Substitutions in a nanobody modelled against a Sphingomonas head-tail adaptor protein

The target was the head-tail adaptor protein of Sphingomonas sp. Leaf67, possibly a single domain of it.

Target sequence: MDPFAMAIDAQYRAPGSVAADYWAGGGTLPPVPVRIIRSRPDRIERFAGFQIDVRTETFEVRRSEVAQPVIGDLIAVGDERFEVLIEPQIDVEGLSWIMLAEPRA

Starting nanobody, the binder (numbered sequentially, not by an antibody scheme): EVQLVESGGGLVQPGGSLRLSCTASGMDISNIMVGWYRQAPGNQRELAATISRLSITIYADSVKGRFTISRDKNTVYLQMNSLKPEDTAVYYCHLRVRRDNGVIHHYWGQGTQVTVSS

Backbone model:
């Protein structure tokens, strides 16, 4: 058993995770339910060597739930909708994807 | 059928400024994702700056504070200040638009050379 996989799975069971629907394939594939961890930076933050605006949000999803996220993927959290803006990044353990997204109507 | 015409490149001394323009014929770009990539010799093309559909700006760390992206109805601009030799590259205008079929289309300019040298 990979102790990092156990720690990641526990994080997605914690109160900081939320249910979402995910449209892979640049938003063209049917939606699937996932668990995500979302955050909104308080200030301009770095993402994959980019400094980003506070109006963006970051989403983390387990690789076991979304195998190959890409730019243009769509995420729904309740009534909120988001579109992935730049290349998703794999975390250091290779177990979660980290994505930068903007709201979508 | 979308045509991108870039201008504003050239030779400039370190510390100088240039303003790049990219005009998109036949398309309103005020609410689509547009930006600038650059490619130095021997390197991969990299994103320098982009402005999203909602006008959220994203800058590479290497240009933050020195470059400013902006746009109007059919033209995207890159104001480049405090230029450094490492900014030398071919700069490419890039549009990313989701079409009616849900598929994202990418359009590229031909590139404009920026050279920063004493």

All structures and outcomes here reflect how a computational model judged the interface, and none was measured in a laboratory.

Round 1 changed the binder's isoleucine 58 to leucine and glycine 102 to alanine, and ranked far worse than the starting design, which remained the incumbent. In CDR2, Ile58 had rested against the target's hydrophobic Phe50, Ile52, Leu85 and Ile86, while Gly102 in CDR3 only grazed the target. The variant could not be placed confidently. Leucine's different branching may have fitted poorly, but neither substitution was tested alone.

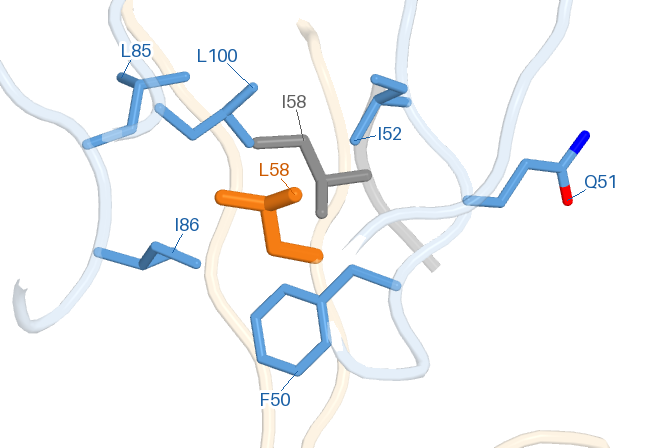
Isoleucine 58 to leucine near target Phe50, Ile52, Leu85 and Ile86, with the old side chain gray, the new one orange and target residues blue. These views use one predicted model apiece and draw its polar contacts as dashes; some don't hold up in repeat predictions, and the text doesn't count them.

In round 2, methionine 33 to leucine with arginine 96 to phenylalanine was predicted to be advantageous, and both were carried forward. Position 33 in CDR1 still touched target Leu85. Position 96 in CDR3 gave up a salt bridge to target Glu83, kept target Ile71 and added Gly72, a nonpolar surface plausibly suited to a flat ring. Framework Leu47 also reached target Ile86.

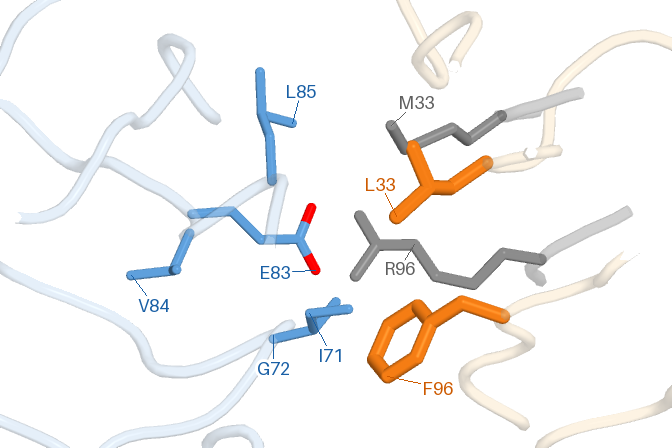
Arginine 96 to phenylalanine and methionine 33 to leucine near target Ile71, Gly72, Glu83 and Leu85.

Round 3 paired arginine 53 to leucine with isoleucine 58 to leucine. The variant ranked far worse and had no reliable pose. In the incumbent, Arg53 of CDR2 formed salt bridges with target Glu83 and Glu102 and a hydrogen bond to the target's Pro103 backbone. A leucine side chain can do neither, although Leu58 may also have contributed.

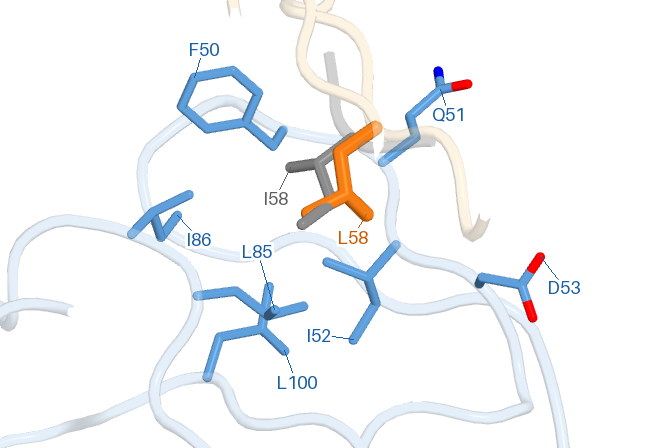
Isoleucine 58 to leucine near target Phe50, Leu85, Ile86 and Leu100.

Serine 52 to lysine and isoleucine 56 to asparagine, both in CDR2, were predicted in round 4 to be severely damaging. Ser52 had touched target Leu85 and hydrogen-bonded to target Glu102, while Ile56 lay against target Asp53, Arg55 and Thr56. No dependable pose emerged. Lysine may have been too long for the site despite the nearby acid, but its effect was not isolated.

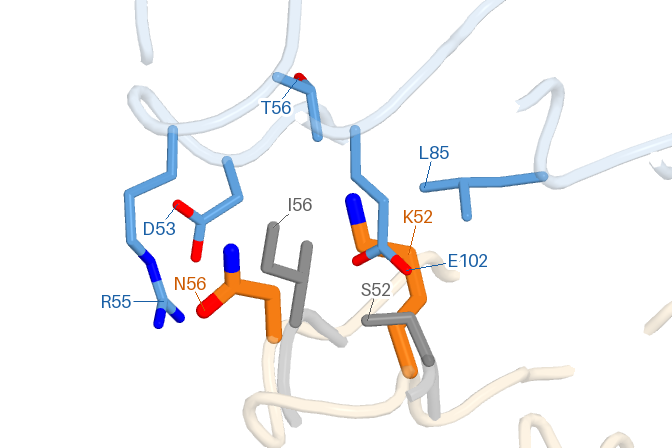
Isoleucine 56 to asparagine and serine 52 to lysine, overlaid on the earlier design's pose, near target Asp53, Thr56, Leu85 and Glu102.

Round 5 returned leucine 33 to methionine and ranked level with the incumbent, which was kept. Either hydrophobic side chain covered target Leu85, and losing the contact between binder Leu47 and target Ile86 had no evident cost. This pointed to Phe96 as the source of the gain in round 2.

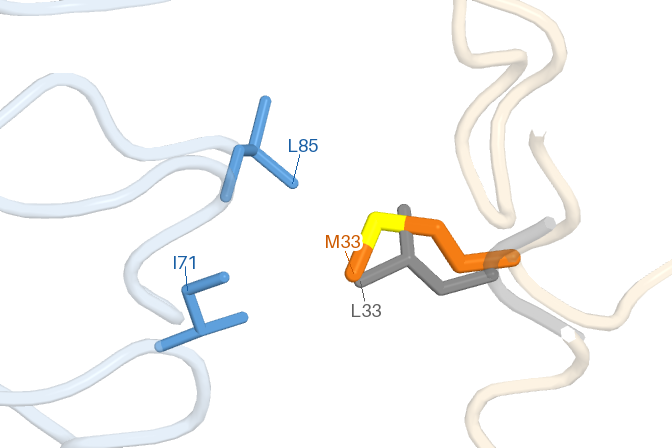
Leucine 33 to methionine near target Ile71 and Leu85.

Threonine 57 to leucine, in round 6, ranked better and gave a new incumbent. Thr57 in CDR2 had only brushed target Gln51 and Asp53, and Leu57 made no consistent contact. Nearby, binder Arg53 gained packing against target Glu102, and binder Leu54 gained a backbone hydrogen bond to target Arg55. The benefit may therefore have come indirectly, through the shape of the loop.

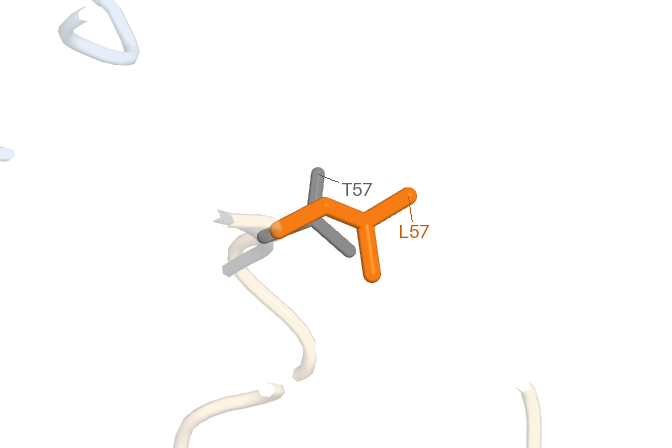
Threonine 57 to leucine, with no target residue near enough to be drawn.

Round 7 combined leucine 33 to glycine, arginine 53 to phenylalanine and arginine 98 to serine. The set was predicted to be highly damaging, and its placement was uncertain. It removed a side chain covering target Leu85 and both arginines paired with target Glu83. Arg98 in CDR3 had also hydrogen-bonded to the backbones of target Gly26 and Gly72, probably beyond serine's reach. These losses could not be weighed separately.

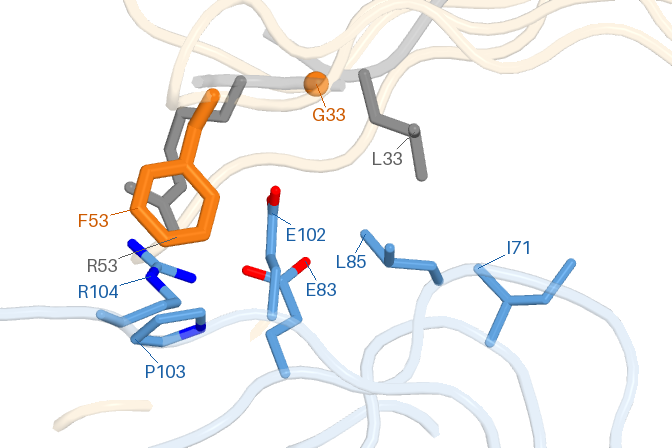
Arginine 53 to phenylalanine and leucine 33 to glycine near target Glu83, Leu85, Glu102 and Pro103.

In round 8, isoleucine 104 to proline with histidine 105 to threonine was predicted to be tolerated, but was not adopted. Proline lay against the target's Gly26 and Thr28 as isoleucine had, suggesting that a compact nonpolar residue sufficed for this part of CDR3. Position 105 had no lasting target contact in either form.

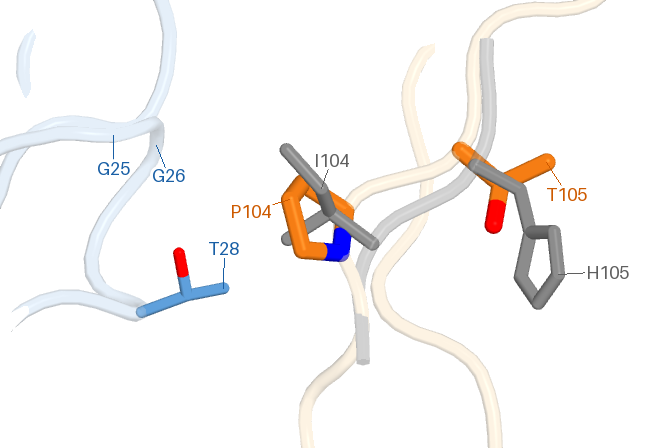
Isoleucine 104 to proline and histidine 105 to threonine near target Gly25, Gly26 and Thr28.

Round 9, isoleucine 56 to threonine, left the ranking essentially unchanged and the incumbent in place. The smaller residue kept target Thr56 but lost target Asp53 and Arg55, and the backbone hydrogen bond of binder Leu54 switched from target Arg55 to Glu102. Hydrophobic bulk seemed dispensable on this polar surface.

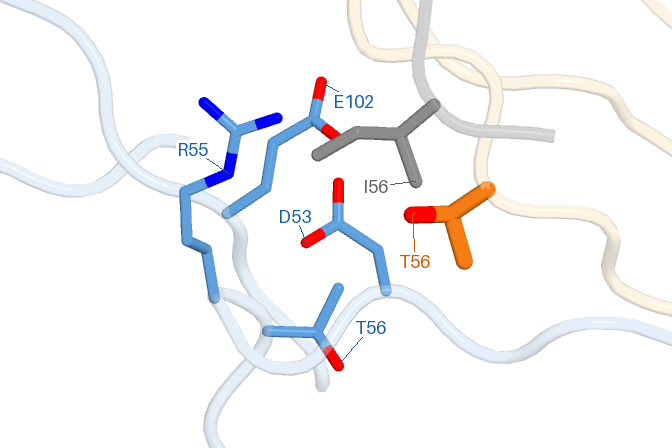
Isoleucine 56 to threonine near target Asp53, Arg55, Thr56 and Glu102.

Tyrosine 59 to phenylalanine was likewise predicted to be tolerated in round 10 and was not retained. Tyr59 in CDR2 had skimmed target Gly49, Phe50 and Gln51, whereas Phe59 formed a backbone-to-backbone hydrogen bond with that glutamine. Such a bond needs no side-chain hydroxyl, which apparently added little.

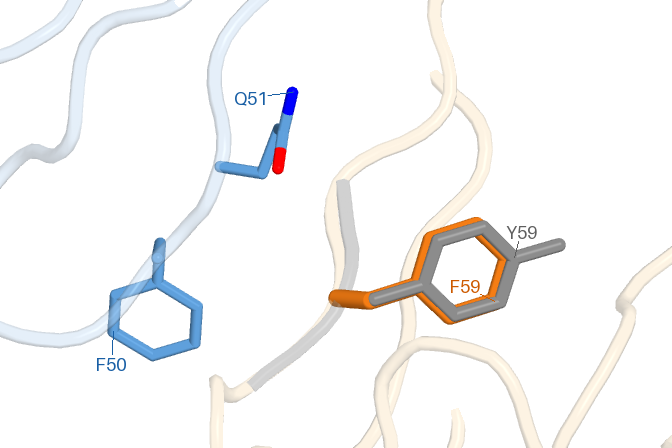
Tyrosine 59 to phenylalanine near target Phe50 and Gln51.

Round 11 changed leucine 54 to histidine and isoleucine 58 to leucine, and ranked far worse. His54 hydrogen-bonded to target Glu102 and the Pro103 backbone, but binder Arg53 lost its salt bridge to that glutamate, possibly through competition. Leu58 kept target Leu85 and Leu100 while losing Phe50 and Ile86. All three variants carrying Leu58 had fared badly, implicating it without isolating it.

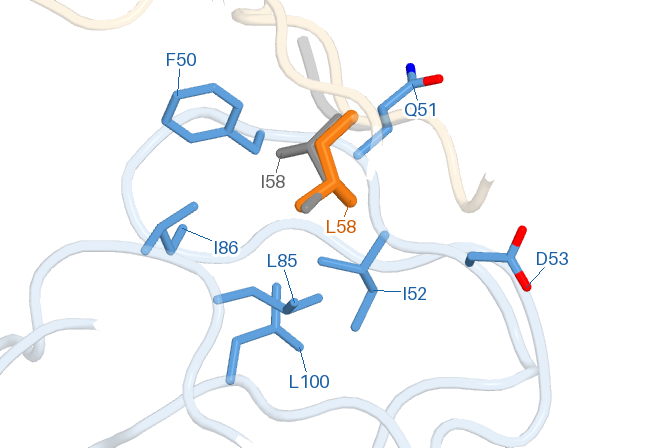
Isoleucine 58 to leucine near target Phe50, Leu85, Ile86 and Leu100.

In round 12, tyrosine 59 to glutamine, phenylalanine 96 to tryptophan and glycine 102 to tryptophan together ranked worse. Gln59 remained peripheral, and Trp102 reached target Leu74. Trp96 held target Ile71 but lost Gly72, and binder Leu33, Leu47 and Ile58 lost contact with target Leu85, Ile86 and Leu100, respectively. The larger rings may have pushed the binder away from this hydrophobic patch.

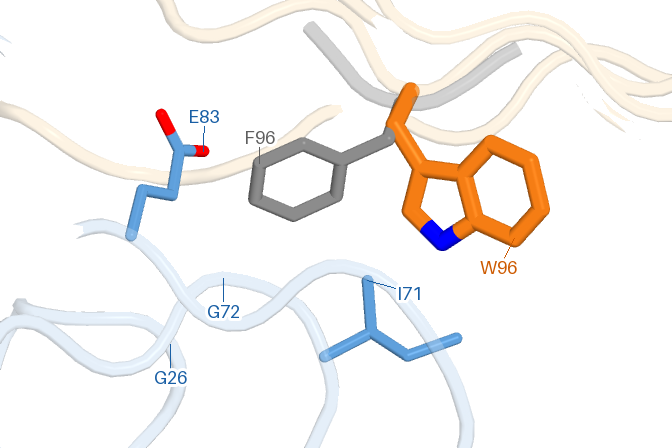
Phenylalanine 96 to tryptophan near target Ile71, Gly72 and Glu83.

Isoleucine 56 to threonine with phenylalanine 96 to arginine, in round 13, was predicted to be strongly damaging. Arg96 touched target Ile71 and hydrogen-bonded to the target's Leu85 backbone, but lost Gly72 and did not recover its salt bridge. Binder Leu33 and Leu47 again lost their contacts. Because Thr56 alone had been tolerated, removal of the phenyl ring was the likely cause.

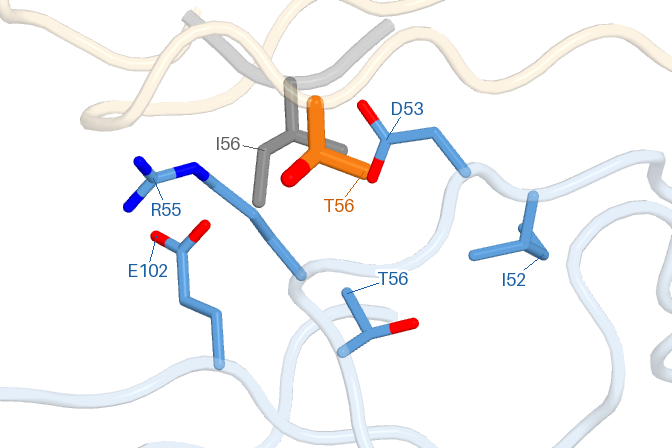
Isoleucine 56 to threonine near target Asp53, Arg55 and Thr56.

Round 14 introduced isoleucine 32 to tyrosine, isoleucine 56 to alanine and isoleucine 104 to proline. The variant ranked better and became the incumbent. Position 32 in CDR1 had no stable target contact before or after, Ala56 touched the target only lightly, and Pro104 preserved the packing on target Gly26 and Thr28. Binder Leu54 gained a backbone hydrogen bond to target Glu102, and binder His106 reached target Ile71. The contacts did not reveal which substitution helped.

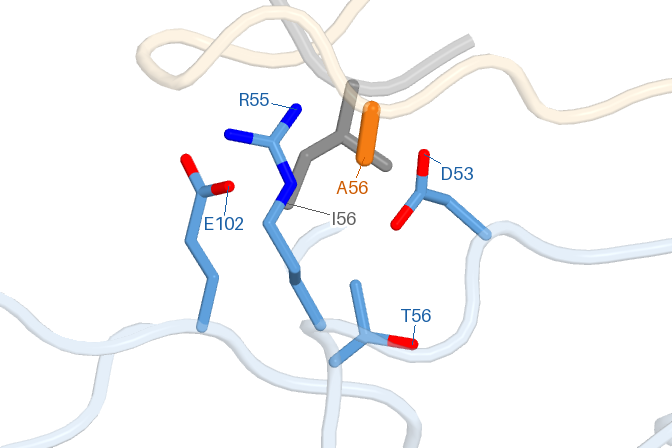
Isoleucine 56 to alanine near target Asp53, Thr56 and Glu102.

Round 15 took leucine 54 to phenylalanine and proline 104 to glycine, and the pair ranked far worse. Phe54 traded target Pro103 for Arg104 and lost the backbone bond to target Glu102, while binder Arg53 lost its bonds to the target's Glu102 and Pro103. As with histidine, a ring at 54 may have displaced the neighbouring arginine. Gly104, lacking a side chain, also kept little contact with target Gly26 and Thr28.

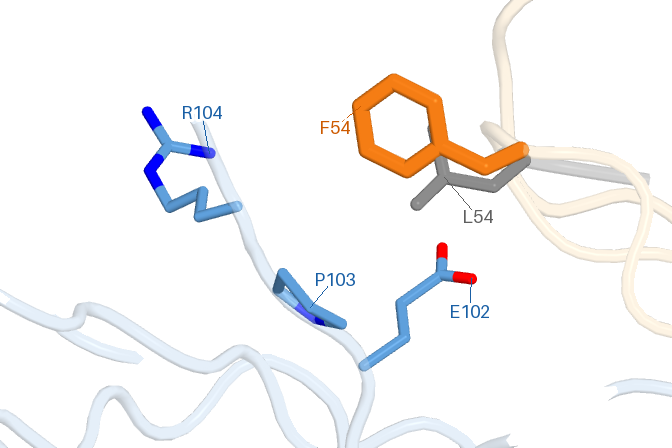
Leucine 54 to phenylalanine near target Glu102, Pro103 and Arg104.

In round 16, serine 52 to histidine with alanine 56 to serine was predicted to be very damaging. His52 pressed against target Leu85 and Glu102 without serine's hydrogen bond, and binder Leu54 lost its own bond to that glutamate. Ser56 stayed marginal, as alanine had been. Crowding at 52 was the more plausible explanation and would also fit the lysine result, though neither was tested alone.

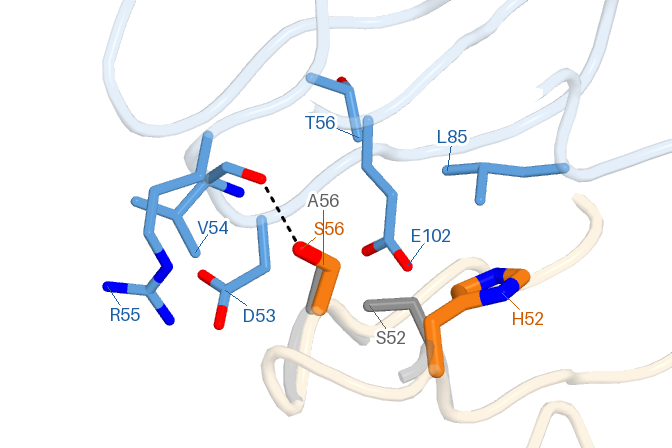
Alanine 56 to serine and serine 52 to histidine near target Arg55, Thr56, Leu85 and Glu102.

The best design overall came from round 14. It carried Tyr32, Leu33, Ala56, Leu57, Phe96 and Pro104, ranked far better than the start and had a confidently predicted interface.

Final sequence: EVQLVESGGGLVQPGGSLRLSCTASGMDISNYLVGWYRQAPGNQRELAATISRLSALIYADSVKGRFTISRDKNTVYLQMNSLKPEDTAVYYCHLFVRRDNGVPHHYWGQGTQVTVSS

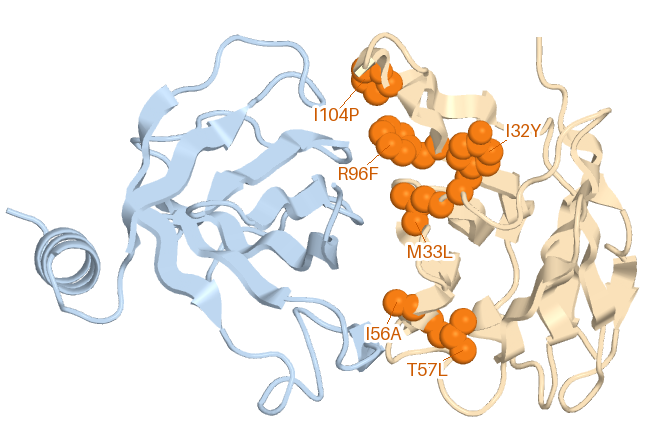
The final complex, with the target pale blue, the binder pale orange and side chains differing from the start as orange spheres.

The predictions favored nonpolar cover for the target's Phe50, Ile52, Leu85, Ile86 and Leu100, supplied by binder Ile58, Leu47 and leucine or methionine at 33. Phenylalanine at binder position 96, against target Ile71 and Gly72, and leucine at 57 were the best-supported gains. Around target Glu83 and Glu102, the favored designs kept binder Arg53 and Arg98, a small hydrogen-bonding Ser52 and a nonaromatic Leu54. Binder residues 57, 59 and 61 made backbone hydrogen bonds with target Asp53, Gln51 and Gly49, and binder Asp61 paired with target Arg46.

There was more latitude at binder position 56 (isoleucine, threonine or alanine), 59 (tyrosine or phenylalanine) and 104 (isoleucine or proline). The predictions argued against arginine at 96 and, on evidence from combined substitutions only, against leucine at 58, larger residues at 52, rings at 54, paired tryptophans at 96 and 102, and replacing Arg53 or Arg98.